The target was a bacterial hydrogenase maturation protease, and the starting design was a 64-residue minibinder with two helices.

Target sequence: MKRLILGLGNDLLTDDGIGIYIAEKLKSEIRNADVVCSADSGFGLMDHMLGYDQVILIDSIITGKAQIGDIHHYSSGDFTTHIPFSIHSTDIVSILEYSRKCGFSVPNRIDFLAVEIEDNQTFSEGFSTRIDLLKEDIVENIRMRIQKIFESNIPVIIK

Starting design: MSKEEMKEELEKFIAKKKREIEAYKEEAKNPKERERSERMVRRAEIILRLFEEALRELEEELRQ

Computed backbone of the complex, before any changes:
């Protein structure tokens, strides 16, 4: 089983860098997956995933309906649920479905772990105060969730 | 996502991949980078060919 953890975001846009931060912290701790950081979108995201069986995306989201630092978890099957966000303006579900139909080697299971944030517009290499205070707890929570995802090891059938 | 929107996304990716190939070819002119850069060209050309075929199939579907 070939596994990828992909930390997404832009670390020059305050809390939008949280996925990058988490992935960088996990690189030395995770030994059963490749850990990569990227600001890519569209088919560039899919390009990173080629040849992996299982992918976990770590990113940020602003829903306004959760506490800052909360982690939202969506899997490939949950993408049929109404979800009020896109991954860097990318309809990843459509791109993956199209890529699979065309015979590309895309992953069987994708999990999205999105951290609730409050500021992705301010130009800053640092985090907002609330995220900065919570960042280490967020990393640990993500790490535990990743472990549970890998232990489940249940393929999600995507139609 | 509409077929027209998917076509636009494919075109953007293909254009980006072509630029990557040209950049790797320029890097390969440096002997210290040559082996790695040529490997990256070969990988990128395979990916480009697959996406160009996907684009052609989508364009055929749109013409009906």
């Amino acid at each position: 089983m070939k596994r990828l953890i992909l930390g997404l975001g832009n670390d020059l846009l305050t809390d939008d860098g949280i996925g990058i931060y988490i992935a960088e912290k996990l690189k030395s701790e995770i030994r059963n997956a490749d850990v990569v950081c990227s600001a890519d979108s569209g088919f560039g995201l899919m390009d990173h995933m080629l040849g992996y069986d299982q992918v976990i995306l770590i990113d940020s989201i602003i829903t306004g309906k959760a506490q800052i630092g909360d982690i939202h978890h969506y899997s490939s099957g949950d993408f049929t649920t109404h979800i009020p966000f896109s991954i860097h303006s990318t309809d990843i579900v459509s791109i993956l479905e199209y890529s699979r139909k065309c015979g590309f080697s895309v992953p069987n299971r994708i999990d999205f772990l999105a951290v609730e944030i409050e500021d992705n517009q301010t130009f800053s290499e640092g985090f907002s105060t609330r995220i900065d205070l919570l960042k280490e707890d967020i990393v640990e929570n993500i790490r535990m969730r990743i472990q549970k995802i890998f232990e489940s090891n249940i393929p999600v059938i995507i139609k | 996502m509409s077929k027209e929107e998917m076509k636009e996304e494919l075109e953007k990716f293909i254009a980006k991949k072509k630029r990557e190939i040209e950049a790797y070819k320029e890097e390969a002119k440096n002997p210290k980078e040559r082996e790695r850069s040529e490997r990256m060209v070969r990988r990128a050309e395979i990916i480009l060919r697959l996406f160009e075929e996907a684009l052609r199939e989508l364009e055929e579907e749109l013409r009906q």

The site on the target comprised helical residues Phe43, Gly44, Met46, Asp47, Ser94, Ile95, Tyr98, Ser99 and Cys102, along with loop residues Asp40, Leu50, Asp91, Gly103 and Phe104. Each mutant carried one substitution in the binder and was compared with the working design, the best one up to that point. However believable they may seem, the structures and binding effects described here were all computed, and none was measured.

The first mutant, Leu50Arg in the binder's second helix, was more likely to bind, by the model. Leucine had rested against the target's Phe104. Arginine kept that contact and added a hydrogen bond to the backbone of target Gly103, although binder Leu10 lost touch with target Tyr98. Arginine probably suited this loop because its hydrocarbon stem can lie against a ring while its tip donates hydrogen bonds. The mutant became the working design.

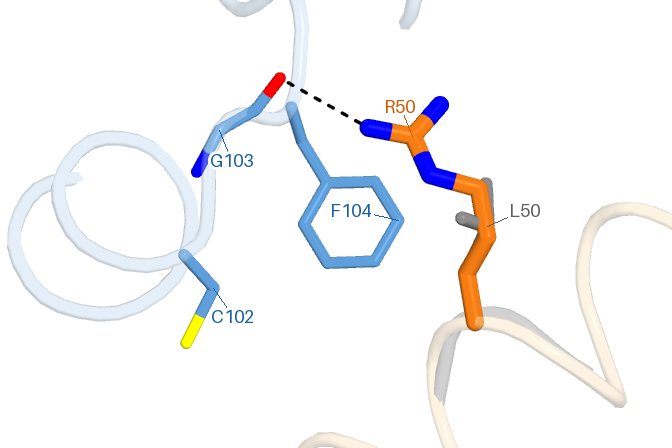
Leu50Arg near target Cys102, Gly103 and Phe104, with the old side chain in gray, the new one in orange and target residues in blue. Here and below, any dashes link polar atoms that lie close in one sampled model; the discussion ignores those that don't recur across predictions.

Phe51Tyr, one position along, was computed to be favorable. The ring still met the target's Phe43, Met46 and Phe104, and the side chain now also touched Asp47 and hydrogen bonded to it. Binder Leu58 gained contact with target Tyr98, including a backbone hydrogen bond. The added hydroxyl seemingly reached a polar partner without sacrificing aromatic packing, and Tyr51 was carried forward with Arg50.

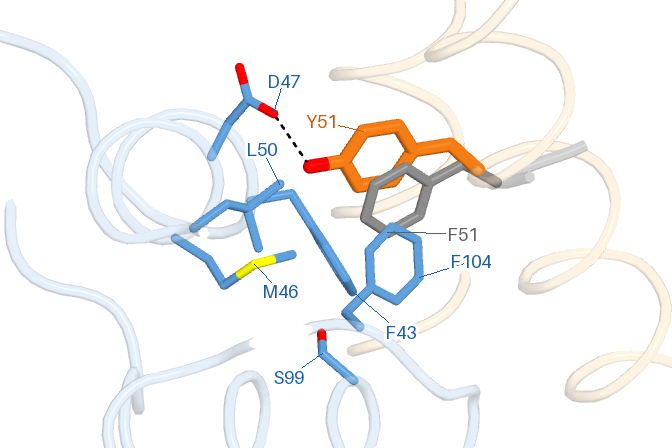
Phe51Tyr among target Phe43, Met46, Asp47, Leu50, Ser99 and Phe104.

Ala54Leu, also in the second helix, was predicted to be tolerated, with essentially no change. Alanine had touched the target's Cys102 and made a backbone hydrogen bond with Tyr98. Leucine lost that bond but reached Phe43, Tyr98, Cys102 and Phe104, while binder Glu61 gained packing and a hydrogen bond with target Tyr98. The wider contact brought no net benefit, so Ala54 stayed.

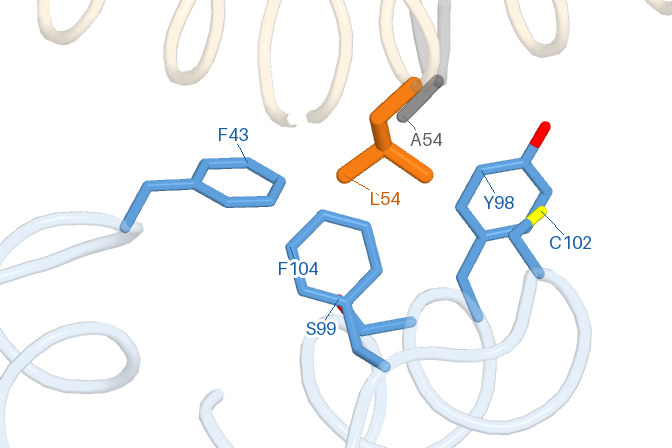
Ala54Leu with target Phe43, Tyr98, Ser99, Cys102 and Phe104.

For Leu58Trp, a turn further down that helix, the predicted effect was strongly negative. Tryptophan still lay against the target's Tyr98 but lacked the backbone hydrogen bond seen with leucine. Binder Tyr51 also lost its bond to target Asp47, and binder Met1 its contact with target Ser94. Losses so far apart suggested that the bulky indole had disturbed how the whole binder sat. Leu58 was retained.

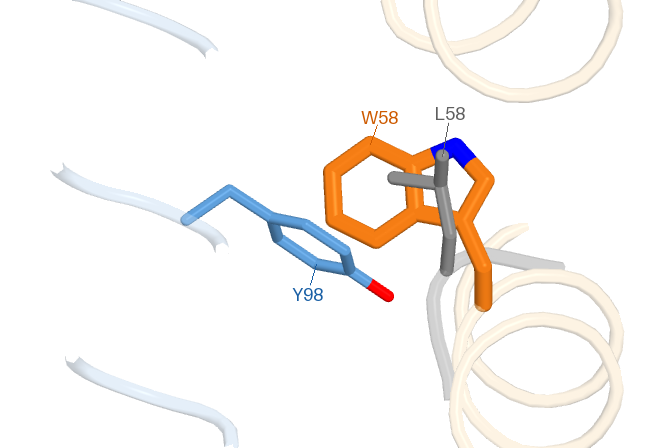
Leu58Trp beside target Tyr98.

In the first helix, Phe13Leu was predicted to be severely damaging. Phenylalanine had covered the target's Phe43, Gly44 and Asp47, and with leucine the model could not place the binder reliably. Glycine leaves a helix surface open for a broad, flat ring to lie on, and a smaller branched side chain was probably a poor replacement despite being hydrophobic. The working design kept Phe13.

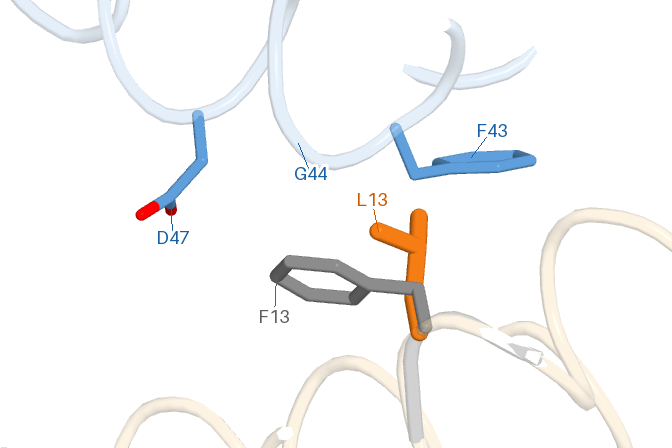
Phe13Leu laid onto the earlier design's pose, with target Phe43, Gly44 and Asp47.

Met1Val, in the binder's N-terminal loop, was computed to be unfavorable. Methionine had reached the target's Asp91, Ser94 and Ile95, whereas valine touched only Asp91. The short, branched side chain apparently could not span the patch, and it was not adopted.

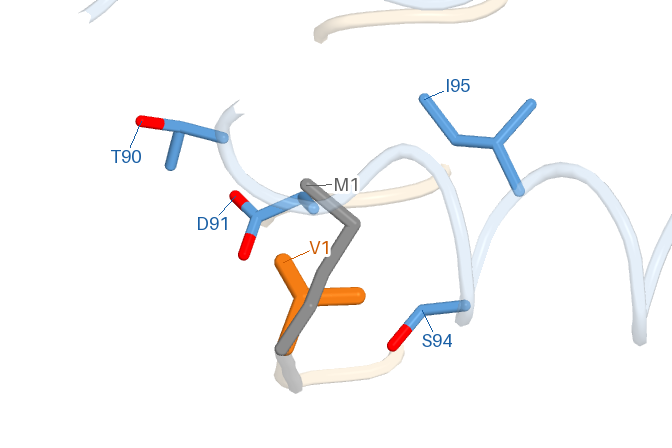
Met1Val near target Thr90, Asp91, Ser94 and Ile95.

Tyr51His was much less likely to bind, by the model. Histidine stayed against the target's Phe43 and Phe104 but gave up Met46 and Asp47, hydrogen bond included. Its smaller, more polar ring probably filled this largely hydrophobic space poorly and fell short of the hydroxyl's reach. Tyrosine remained.

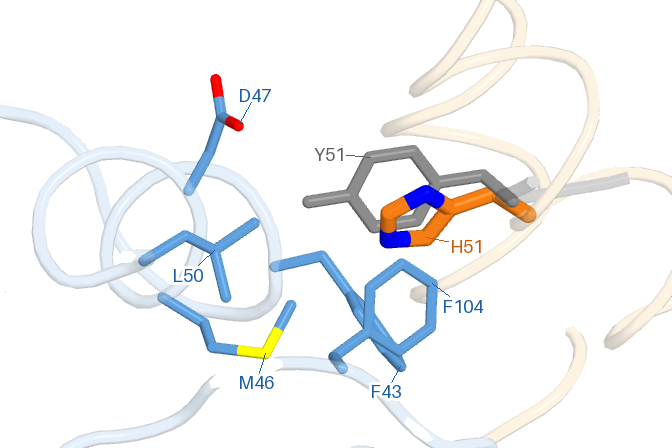
Tyr51His among target Phe43, Met46, Asp47, Leu50 and Phe104.

Tyr51Arg was computed to be highly unfavorable and was set aside. Arginine might in principle have paired with the target's Asp47, but no dependable binding arrangement emerged. A likely reason was that a flexible, charged side chain could not replace a ring among target Phe43, Met46 and Phe104.

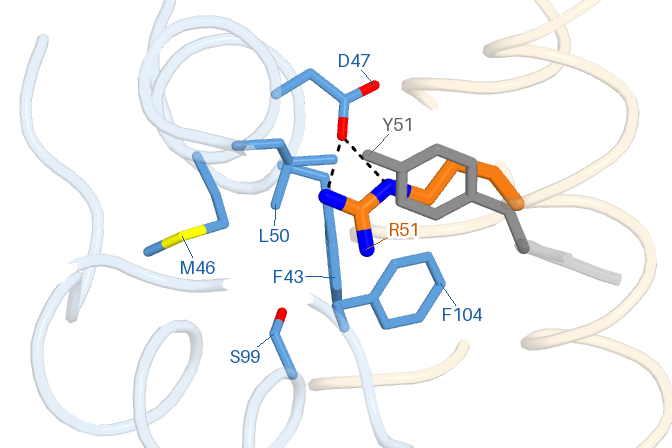
Tyr51Arg with target Phe43, Met46, Asp47, Leu50, Ser99 and Phe104.

The predicted effect of Leu10Met, in the first helix, was negative. Leucine had touched the target's Phe43, and methionine extended to Tyr98 as well. However, the hydrogen bonds from binder Tyr51 to target Asp47 and from binder Leu58 to target Tyr98 both disappeared. The extra reach may have come at the expense of the second helix's fit, and Leu10 was kept.

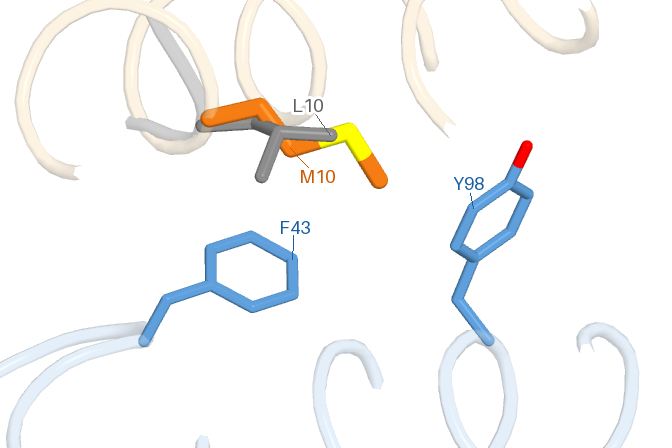
Leu10Met beside target Phe43 and Tyr98.

Met1Glu was predicted to be very damaging. Where methionine had lain along the target's Asp91, Ser94 and Ile95, glutamate left the binder's position uncertain. Putting a carboxylate next to acidic Asp91 and nonpolar Ile95 plausibly combined charge repulsion with lost hydrophobic contact. The working design was unchanged.

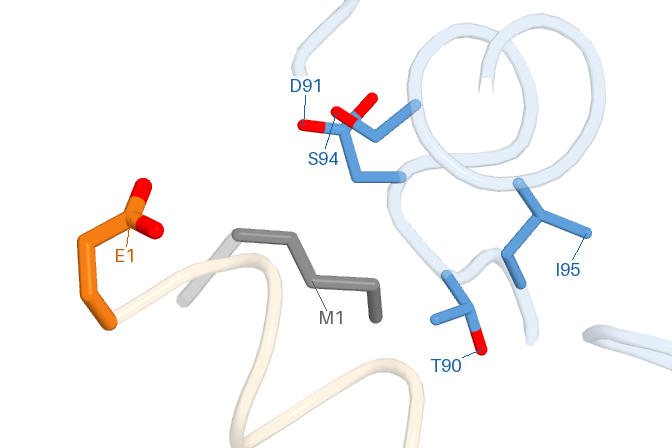
Met1Glu laid onto the earlier design's pose, with target Thr90, Asp91, Ser94 and Ile95.

With Tyr51Glu, the binder was far less likely to bind, by the model, and no trustworthy complex was obtained. The substitution removed the ring from the target's Phe43, Met46 and Phe104 and replaced the hydrogen bond donor facing Asp47 with a like charge. Either could have accounted for the result, and the mutant was dropped.

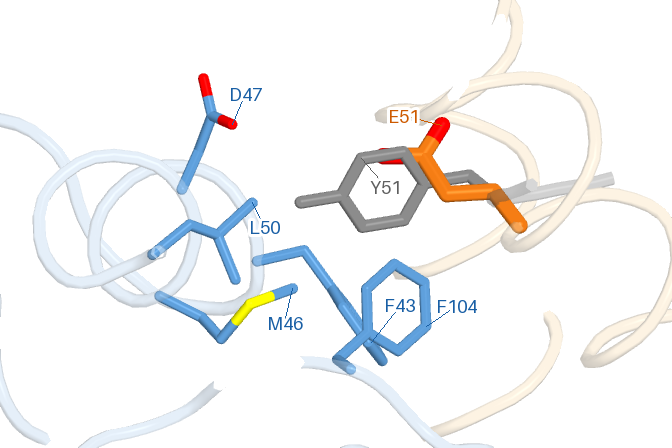
Tyr51Glu among target Phe43, Met46, Asp47, Leu50 and Phe104.

Ala54Gly was predicted to be highly advantageous. Glycine gave up alanine's contact with the target's Cys102 and kept the backbone hydrogen bond to Tyr98, but the larger changes lay around it. Binder Tyr51 left target Met46 and Asp47 and settled against Tyr98, Ser99 and Cys102, hydrogen bonding to Ser99 while still touching Phe43 and Phe104. Target Asp47 now formed a salt bridge with binder Arg43, which also hydrogen bonded to its backbone. Binder Leu10 regained target Tyr98, while binder Leu58 lost its backbone bond to that residue.

Glycine usually costs a helix some stability, but here removing a methyl group appeared to make room for Tyr51 and permit a better arrangement. That would also fit leucine's neutral result, since it added contacts of its own while leaving the space occupied. This mutant became the working design.

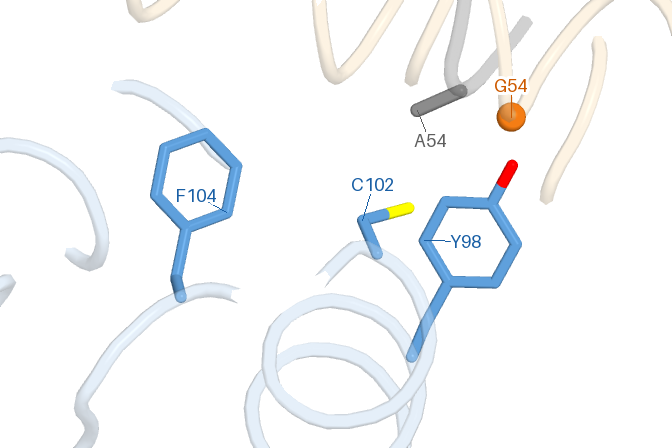
Ala54Gly near target Tyr98, Cys102 and Phe104.

Tyr51Glu, tried again with Gly54 present, was computed to be strongly unfavorable, and the model again found no convincing placement. The tyrosine being replaced had now faced the target's Ser99, surrounded by Phe43, Tyr98, Cys102 and Phe104. Repulsion from Asp47 was therefore unlikely to be the whole story, and exchanging a ring for a charge in hydrophobic surroundings better explained both results. Tyr51 stayed.

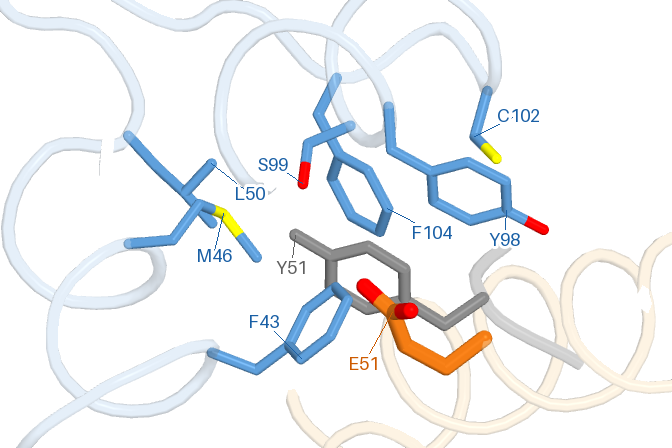
Tyr51Glu with target Phe43, Met46, Leu50, Tyr98, Ser99, Cys102 and Phe104.

For Met1Tyr, the predicted effect was large and negative. Tyrosine touched the target's Asp91, Ser94 and Ile95 just as methionine had, and it added backbone hydrogen bonds with Asp91 and Ser94, so the contacts did not explain the outcome. Taken with valine and glutamate, it hinted at a preference for a long, flexible, nonpolar side chain. Met1 was retained.

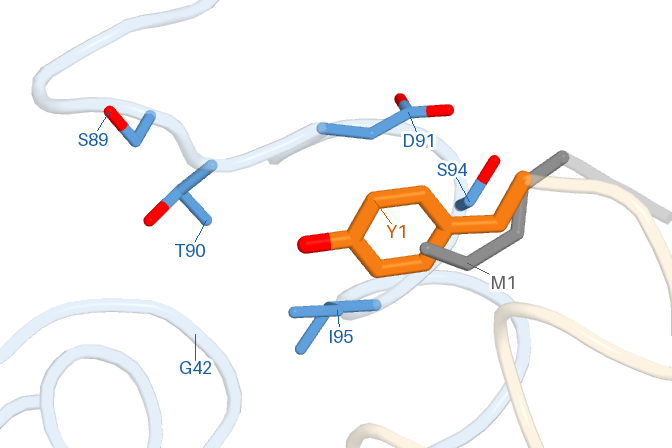
Met1Tyr near target Gly42, Ser89, Thr90, Asp91, Ser94 and Ile95.

Phe13Asp was far less likely to bind, by the model, which could not settle on a bound position. Aspartate removed the ring covering the target's Phe43 and Gly44 and would have brought a negative charge close to Asp47. Both changes probably counted against it, and it was discarded.

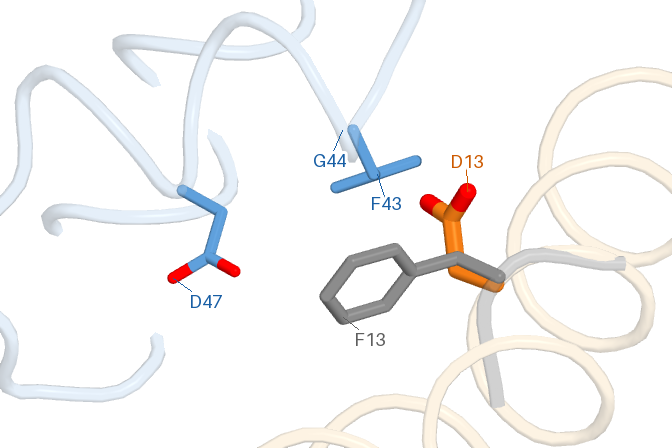
Phe13Asp laid onto the earlier design's pose, with target Phe43, Gly44 and Asp47.

Phe13Ala was predicted to be badly damaging too. Alanine touched only the target's Phe43, losing Gly44 and Asp47. Binder Arg43 lost its salt bridge, and binder Tyr51 turned from target Tyr98 and Ser99 back to Met46 and its earlier hydrogen bond with Asp47. Together with leucine and aspartate, this suggested that the phenyl ring both covered its own patch and steadied the wider interface. Phe13 remained.

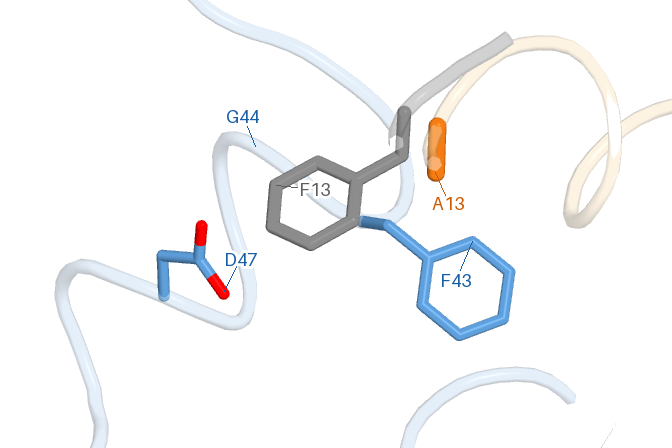
Phe13Ala beside target Phe43, Gly44 and Asp47.

Arg43Ile, in the binder's second helix, was computed to be very unfavorable. Arginine had engaged the target's Asp47 through a salt bridge and a hydrogen bond to its backbone, while isoleucine made no lasting contact with the target. It presumably lacked both the length and the charge for the job, and it was not taken forward.

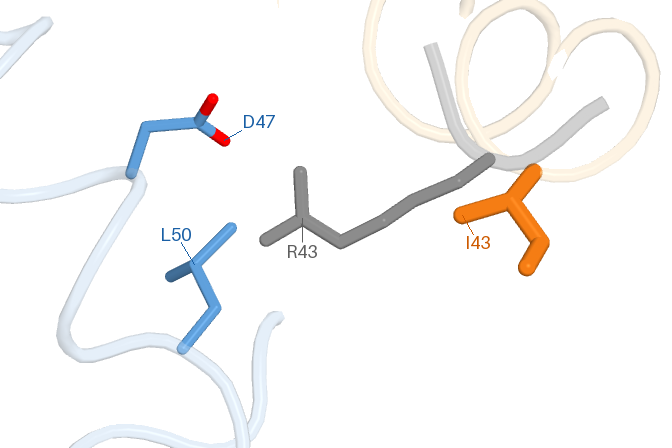
Arg43Ile near target Asp47 and Leu50.

The predicted effect of Arg43Asn was negative, though less so than that of isoleucine. Asparagine likewise lost both interactions with the target's Asp47 and found no consistent partner, suggesting that polarity could not make up for reach and positive charge. The contacts did not explain why it fared better than isoleucine. Arg43 was kept.

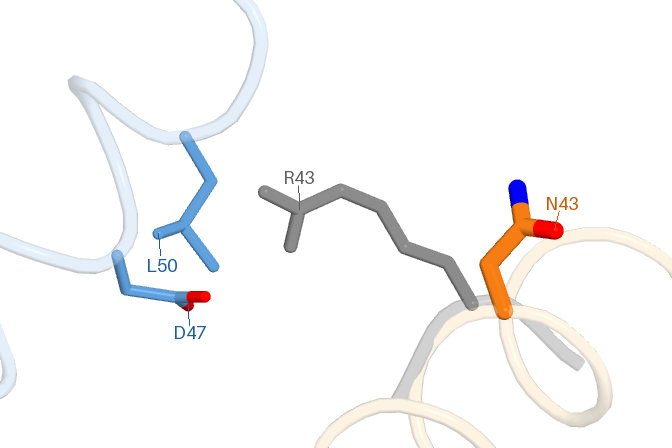
Arg43Asn near target Asp47 and Leu50.

The best design overall was thus Leu50Arg+Phe51Tyr+Ala54Gly. It was much more likely to bind than the starting design, by the model, and its interface was predicted with confidence.

Final design: MSKEEMKEELEKFIAKKKREIEAYKEEAKNPKERERSERMVRRAEIILRRYEEGLRELEEELRQ

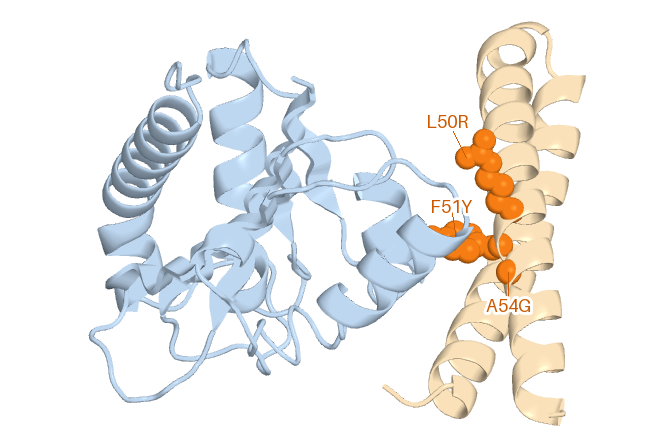
The whole final complex, with the target in pale blue, the binder in pale orange and the side chains that differ from the start as orange spheres.

Overall, the predictions favored aromatic side chains at two binder positions: Phe13 over the target's Phe43 and Gly44, and Tyr51 among the target's Phe43, Tyr98, Cys102 and Phe104, with its hydroxyl reaching Ser99. Glycine did best at binder position 54, apparently by leaving room for that tyrosine. Binder Met1 suited the target's Asp91, Ser94 and Ile95, and leucine was preferred to the alternatives tried at binder positions 10 and 58.

Around that center, the predictions favored long, basic side chains, with binder Arg43 pairing with target Asp47 and binder Arg50 reaching the backbone of target Gly103. Binder Lys16 and Lys17 formed salt bridges with target Asp40 and Asp47, respectively, and binder Met6, Glu9, Ile47 and Leu55 supplied further contacts, though none of these was varied. The changes to avoid, by the model, were shrinking the rings at binder positions 13 and 51, putting acids at 1, 13 or 51 or arginine at 51, shortening 1 or 43, and adding bulky rings at 1 or 58. Extra contacts at the substituted residue were no guarantee of a predicted gain, and the greatest care was needed over what a substitution did to the rest of the interface.